# Nanobody designs against a DUF4258 domain-containing protein

The target is a DUF4258 domain-containing protein from Candidatus Melainabacteria bacterium.

Target sequence: MDFSSIDFRLHAVQRMYERGITTVDVKEVMKNGKIIEQYLDDKPFPSYLISGFINEKSLHIVVAIDNKTKKAIIITVYEPDPKLWQAGFEKRR

Starting nanobody, numbered sequentially along the chain: QVQLQESGGGLVQPGGSLRLSCAASGSISSIILTGWYRQVPGKERELVATITDDGVTAFADSARGRFTISRGNAKNTVYLQMNNLKPEDTAVYYCWSKSSSGGLSSTWGQGTQVTVSS

Predicted structure:
Amino acid sequence: MDFSSIDFRLHAVQRMYERGITTVDVKEVMKNGKIIEQYLDDKPFPSYLISGFINEKSLHIVVAIDNKTKKAIIITVYEPDPKLWQAGFEKRR
Amino acid sequence: QVQLQESGGGLVQPGGSLRLSCAASGSISSIILTGWYRQVPGKERELVATITDDGVTAFADSARGRFTISRGNAKNTVYLQMNNLKPEDTAVYYCWSKSSSGGLSSTWGQGTQVTVSS
Repeated sequence: MDFSSIDFRLHAVQRMYERGITTVDVKEVMKNGKIIEQYLDDKPFPSYLISGFINEKSLHIVVAIDNKTKKAIIITVYEPDPKLWQAGFEKRR
Repeated sequence: QVQLQESGGGLVQPGGSLRLSCAASGSISSIILTGWYRQVPGKERELVATITDDGVTAFADSARGRFTISRGNAKNTVYLQMNNLKPEDTAVYYCWSKSSSGGLSSTWGQGTQVTVSS
């Protein structure tokens, strides 16, 4: 992914801070995480599912990329449910 | 604890501006998120804007482009600048914060009335 700035949707911030996930955590996973799914037909911008870890906690980030402005827009952040994801949290069950 | 005190509400004509202030006291270094909610009587509180301790801001669609949120130099005060006010912005505005000390906890201010009417 190619981006130069990160913006957060209001409800993403709200949900993150209800769960103790900070913007610092999200920025770290955006830097060191792995794209595990791509939704290239999403509007208005293509979106991606990123998987990474913060201190043994698995995080998933849904992010949209505005390729013209190089802006990453954080849509949602969550801890993946092990009932829905295989070990390592990169593949769906 | 954290205590929050809002100020800056009042009566304003459509198209006008107001600047709300939220002064925090107590364990302010533990605050990780500050925000503004608003409530019309008989309705649920609506999150309008947030600012994180590292300065990341976010806004509801109804506020985007008209409102800005900022923190004062002393870090104990958060401002909501409201421009181009409309009658539908009429509400009680509550400052709210989330703190990390002793686990995650939230604090509300008492609220300040904003009335937009000709």

Nothing here has been assayed; every structure and every effect on binding is a model's prediction.

## The CDR2 face and its neighbors

The first design puts tyrosine in place of the binder's Ile32, glutamate in place of Thr52 and proline in place of Lys98, all residues that rest against target Tyr17. Predicted affinity falls sharply relative to the starting sequence, and no reliable bound arrangement emerges. Added bulk, a new charge and a constrained backbone arrive together, so we cannot tell which matters.

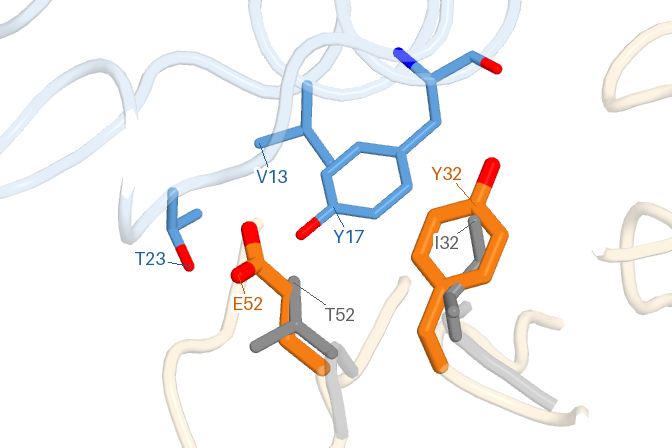
Glutamate for Thr52 and tyrosine for Ile32, overlaid on the earlier pose, with old side chains gray, new ones orange and target Val13, Tyr17 and Thr23 blue. Here and below, any dashes link polar atoms that lie close in one sampled model; only those that persist from model to model count as bonds in the text.

Next, the starting sequence takes leucine in place of Thr50, valine in place of Thr52 and glutamate in place of Phe59. Thr50 contacts target Leu10, Thr52 contacts Tyr17, and Phe59 only grazes Leu10. The thing to know about this set is that it strengthens the predicted interaction, so it becomes the parent sequence.

Leu50 spans target Leu10, Val13 and Gln14, Val52 reaches Thr23 as well as Tyr17, and Glu59 remains peripheral. The binder's Leu33 meanwhile loses target Val13, and Lys98 slips off Tyr17. Fuller nonpolar packing plausibly explains the gain, though no single substitution can claim it.

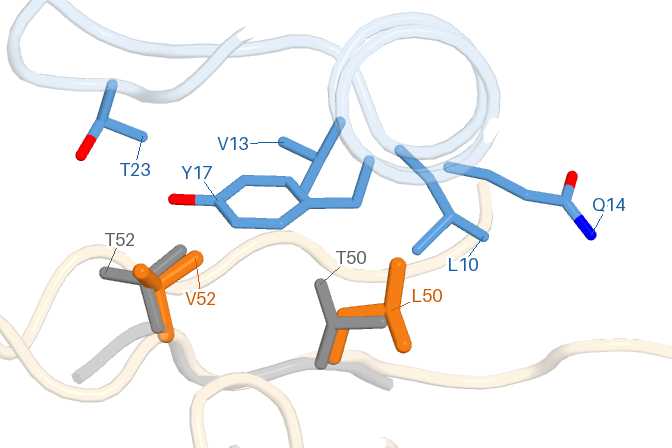
Leucine for Thr50 and valine for Thr52, with target Leu10, Val13, Gln14, Tyr17 and Thr23.

Now, when it comes to lysine in place of Leu50, the binder's contact with target Leu10, Val13 and Gln14, computed binding gets much worse. The model cannot settle on a complex, probably because a charged amine is costly to bury against this largely nonpolar helical surface.

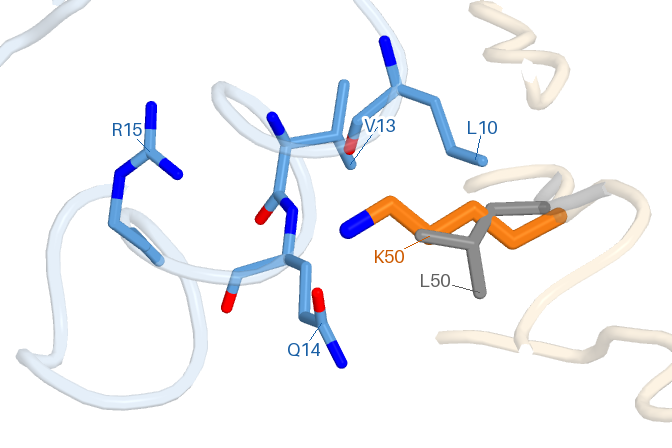
Lysine for Leu50, overlaid on the earlier pose, with target Leu10, Val13, Gln14 and Arg15.

## The CDR3 loop

The binder's Gly103 has no consistent contact with the target. With arginine in place of it, the design is predicted to perform better than the parent sequence, and the substitution is carried forward. Arg103 makes no lasting contact either, so the interface does not explain the gain.

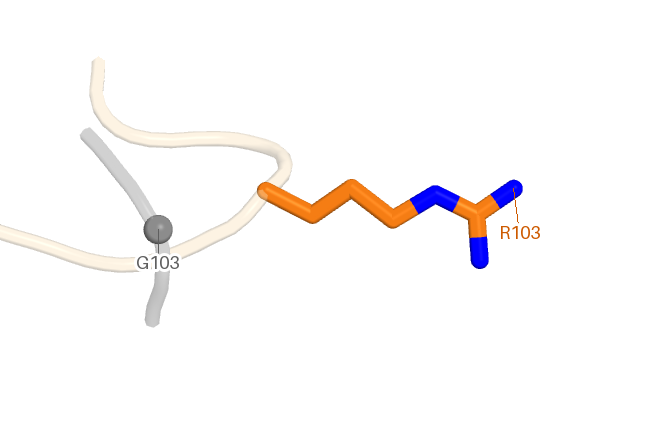
Arginine for Gly103, with the old binder overlaid on the new pose and no target residue close enough to draw.

If asparagine goes in place of the binder's Ser100, which also stands clear of the target, the nanobody is expected to bind less well. Asn100 finds no partner on the target, leaving the loss without an evident cause.

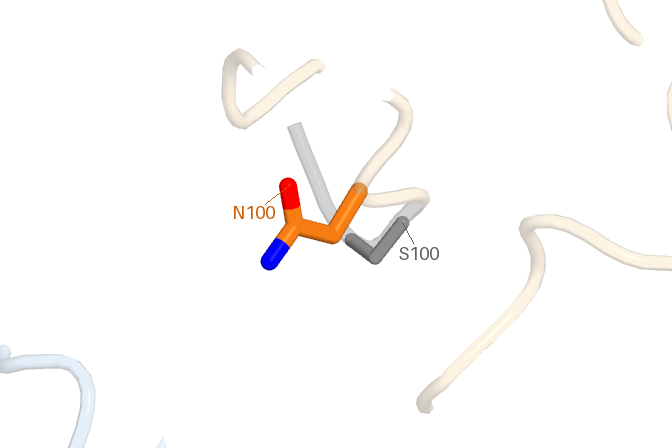
Asparagine for Ser100, with no target residue close enough to draw.

A broader design has valine in place of Ser99, asparagine in place of Ser100 and phenylalanine in place of Ser101, none of which regularly meets the target. Modelled affinity decreases steeply from that of the parent sequence. The new residues stay off the target too. The loop's shape may be disturbed, but the contacts offer no evidence either way.

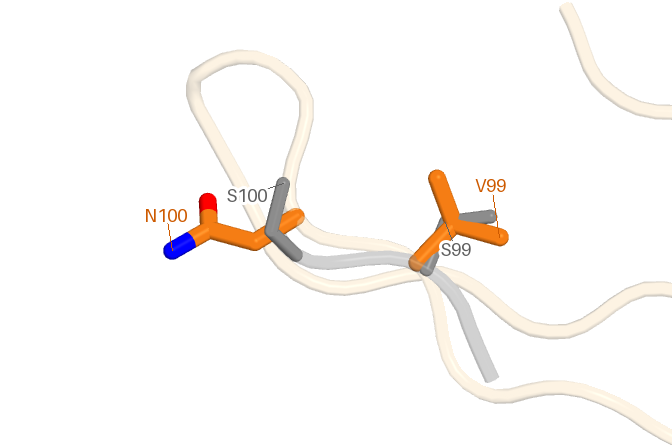
Valine for Ser99 and asparagine for Ser100, with no target residue within drawing range.

The binder's Lys98 lies against target Tyr17 again in the model of the current parent sequence. Phenylalanine in place of it greatly weakens the predicted interaction. The new ring only skims Tyr17, and the binder's Val52 loses target Thr23. A rigid ring may fit poorly where a flexible chain can adapt.

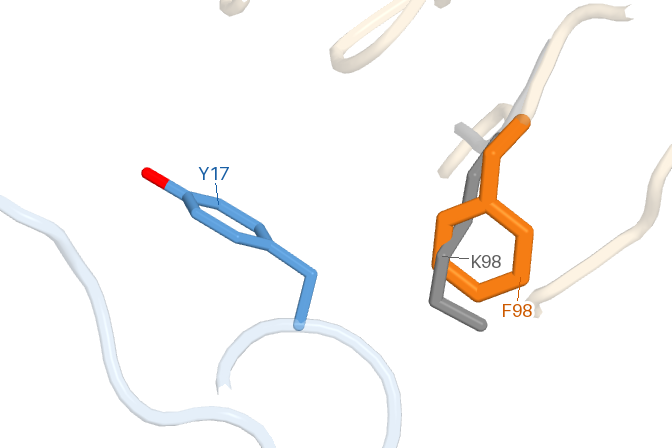
Phenylalanine for Lys98, beside target Tyr17.

## CDR2 and the outlying loop positions

With tryptophan in place of the binder's Ala58, whose methyl group meets target Leu10, predicted binding gets far worse. No convincing docking remains. The chains probably approach too closely here to admit an indole ring.

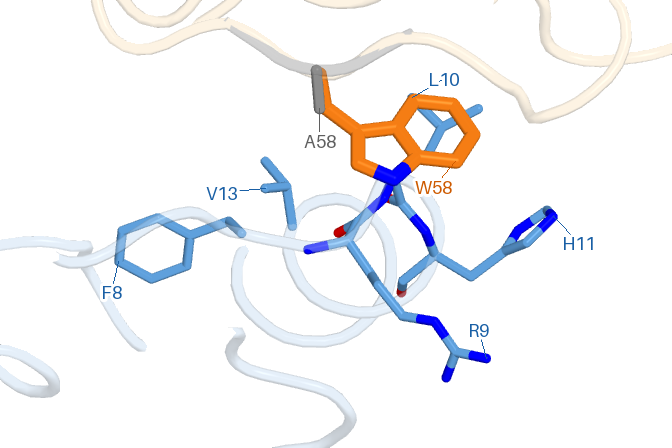
Tryptophan for Ala58, overlaid on the earlier pose, with target Phe8, Arg9, Leu10, His11 and Val13.

Valine in place of Leu50 shortens the side chain that covers target Leu10, Val13 and Gln14. This form performs much worse than the parent sequence in the predictions. Val50 holds Leu10 and Val13 but no longer reaches Gln14, which suggests that length matters here as well as hydrophobicity.

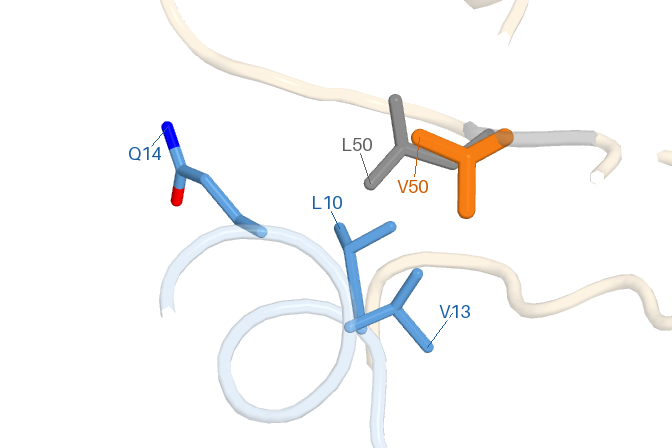
Valine for Leu50, with target Leu10, Val13 and Gln14.

If threonine is put in place of Ile28, a CDR1 residue with no persistent target contact, the binder is expected to bind about equally well. Thr28 likewise stays out of the interface, which may be why polarity is tolerated. The parent sequence keeps its isoleucine.

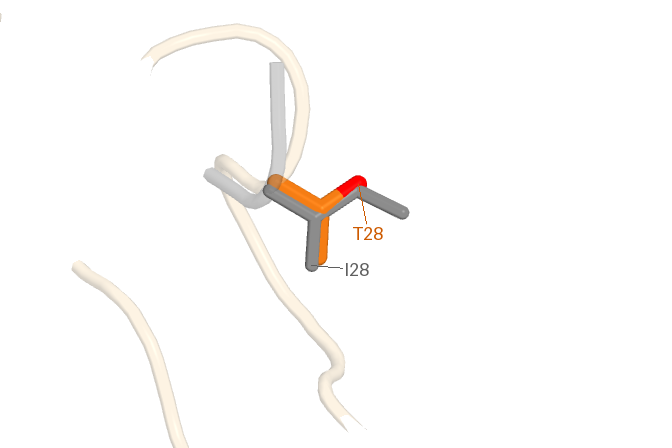
Threonine for Ile28, with no target residue near enough to show.

The binder's Leu104, in CDR3, also lacks a stable contact. Following the substitution of glycine in place of it, predicted affinity increases, and this design becomes the parent sequence. Gly104 does not engage the target, so any benefit is presumably indirect, perhaps through greater backbone freedom.

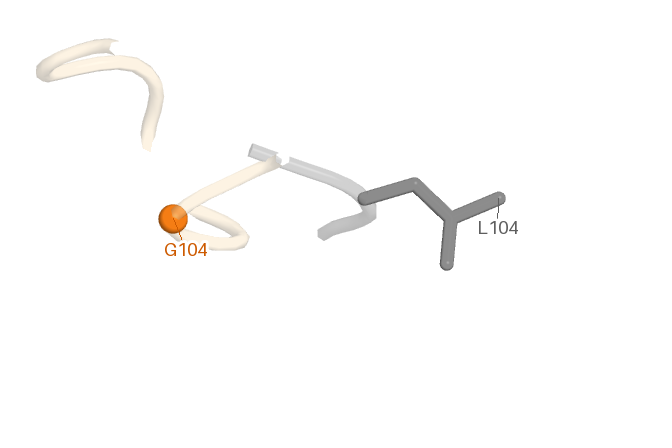
Glycine for Leu104, with the old binder overlaid on the new pose and no target residue near enough to show.

Back at the binder's contact with target Leu10, Val13 and Gln14, serine in place of Leu50 severely weakens the computed interaction. The complex is no longer well defined. Serine is small and polar, lacking even the methyl group of the original threonine, and likely leaves this patch uncovered.

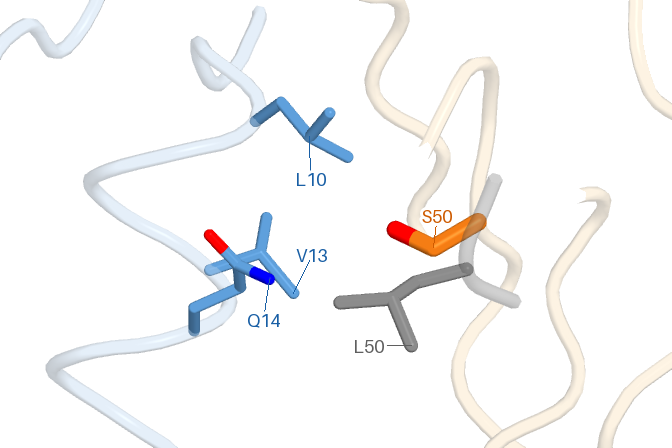
Serine for Leu50, with target Leu10, Val13 and Gln14.

The binder's Asp54 hydrogen-bonds to target Thr23, and in the starting design it also forms a salt bridge with target Lys27. When it comes to asparagine in place of Asp54, predicted binding gets much worse, with no dependable placement on the target. Since the shapes are so similar, charge is the likely issue: a carboxylate accepts hydrogen bonds more strongly than an amide and complements the nearby lysine.

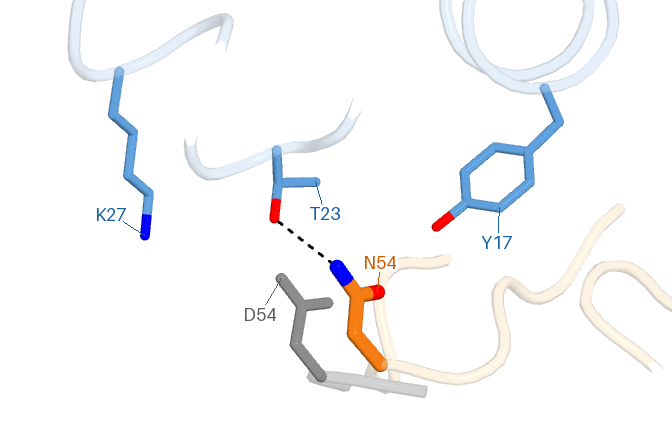
Asparagine for Asp54, with target Tyr17, Thr23 and Lys27.

## Around target Tyr17 and Leu10

The binder's Leu33 leans on target Tyr17. The design with serine in place of it is predicted to perform far worse than the parent sequence, and its orientation on the target becomes uncertain. Serine presumably offers too little nonpolar surface to support the aromatic ring.

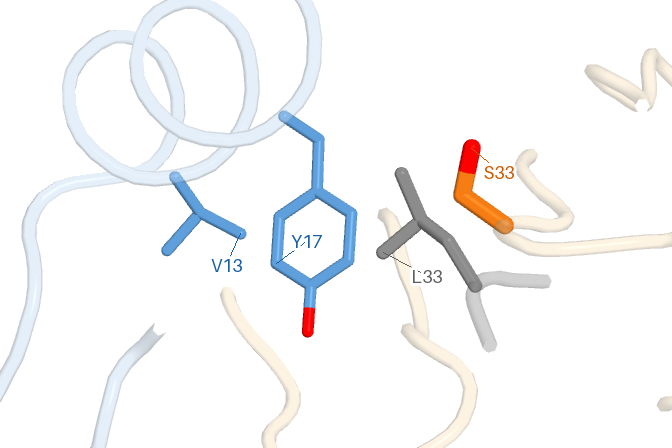
Serine for Leu33, with target Val13 and Tyr17.

Another design has phenylalanine in place of Leu33, glutamate in place of Leu50 and threonine in place of Lys98. Leu33 contacts target Tyr17, Leu50 covers Leu10, Val13 and Gln14, and Lys98 now only brushes Tyr17. If these substitutions are made, the nanobody is expected to bind much less well. No credible complex forms. A buried charge at position 50 would fit the lysine result, but the other substitutions may contribute.

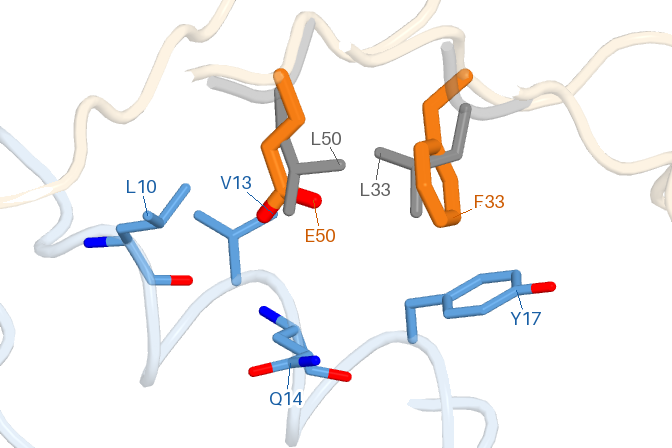
Glutamate for Leu50 and phenylalanine for Leu33, overlaid on the earlier pose, with target Leu10, Val13, Gln14 and Tyr17.

Valine in place of Leu50 comes up again, now with Gly104 present and the leucine still spanning target Leu10, Val13 and Gln14. Predicted affinity decreases, plainly though less steeply than before. Val50 again keeps Leu10 and Val13 and misses Gln14, supporting the idea that leucine's reach is useful.

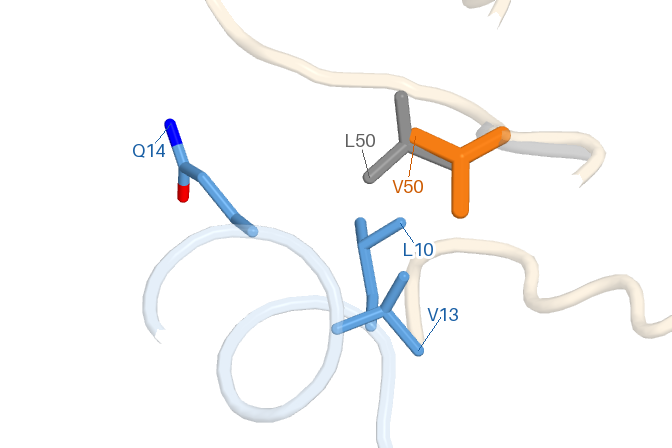
Valine for Leu50 in this later design, with target Leu10, Val13 and Gln14.

Then come phenylalanine in place of Leu33, phenylalanine in place of Glu59 and isoleucine in place of Lys98. Leu33 sits against target Tyr17, while Glu59 and Lys98 make only glancing contact with target Leu10 and Tyr17, respectively. Together these substitutions greatly weaken the modelled interaction, and the binder has no assured position. Crowding by Phe33 is possible, but that residue is never tested alone.

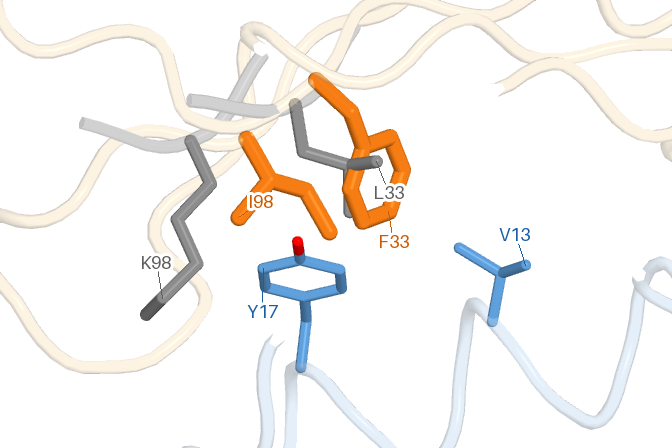
Phenylalanine for Leu33 and isoleucine for Lys98, with target Val13 and Tyr17.

As for threonine in place of Ala58, the binder's small contact with target Leu10, predicted binding stays about where it was. Thr58 hydrogen-bonds to the backbone of target Phe8 and Leu10 and nestles against Arg9, Leu10 and Val13. The new bonds may only repay the cost of stripping water from the polar groups. The parent sequence retains alanine.

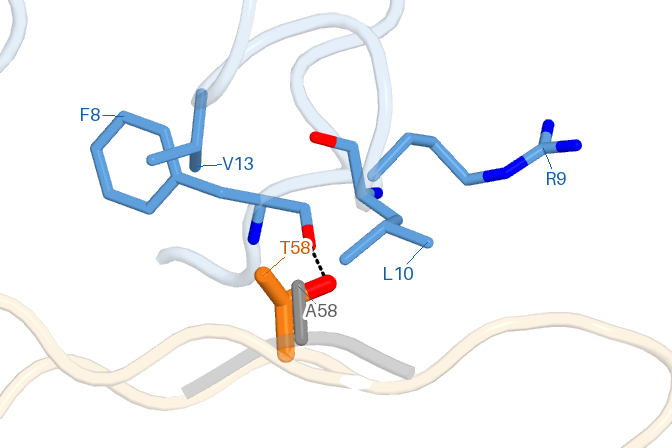
Threonine for Ala58, with target Phe8, Arg9, Leu10 and Val13.

The binder's Ile32 also abuts target Tyr17. With phenylalanine in place of it, the design is predicted to perform far worse than the parent sequence. Phe32 still meets Tyr17, so the contacts alone do not explain the drop. An aromatic ring may fit less well than the branched chain, which would also be consistent with the tyrosine in the first design.

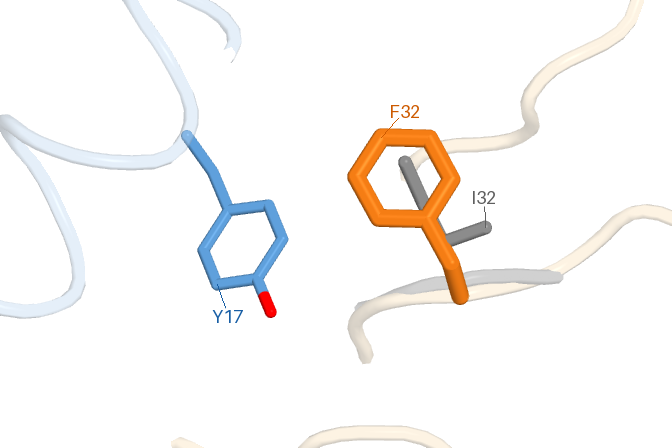
Phenylalanine for Ile32, beside target Tyr17.

## What the target asks of a binder

The best design carries Leu50, Val52, Glu59, Arg103 and Gly104. It is predicted to bind far better than the starting nanobody, with a confidently modelled interface.

Final sequence: QVQLQESGGGLVQPGGSLRLSCAASGSISSIILTGWYRQVPGKERELVALIVDDGVTAEADSARGRFTISRGNAKNTVYLQMNNLKPEDTAVYYCWSKSSSGRGSSTWGQGTQVTVSS

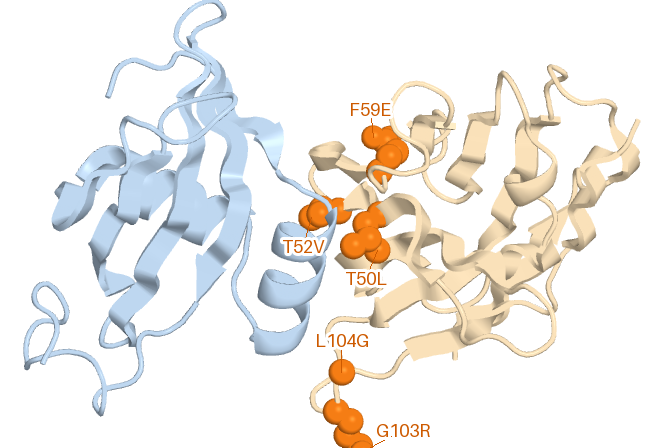
The whole final complex, with the target pale blue, the binder pale orange and side chains that differ from the start as orange spheres.

The predictions favor aliphatic side chains fitted closely to the target's helical face. The binder's Leu50 covers target Leu10, Val13 and Gln14, alongside framework Leu47 on Leu10 and Gln14. Shorter, polar or charged replacements at position 50 fare worse. Target Tyr17 is best met by the binder's Ile32 and Leu33, avoiding an aromatic ring at 32 or serine at 33.

The binder's Val52 and Val56 lie against target Thr23, with Val56 also reaching Phe8, although neither valine is tested alone. Beside them, the predictions favor the charged Asp54 over asparagine for the hydrogen bond to Thr23. Binder position 58, against target Leu10, should stay small: alanine or threonine suits it, and tryptophan does not.

In CDR3, the predictions favor keeping Lys98 and the serines that follow it, and adopting Arg103 and Gly104, whose computed benefit has no explanation in direct contacts.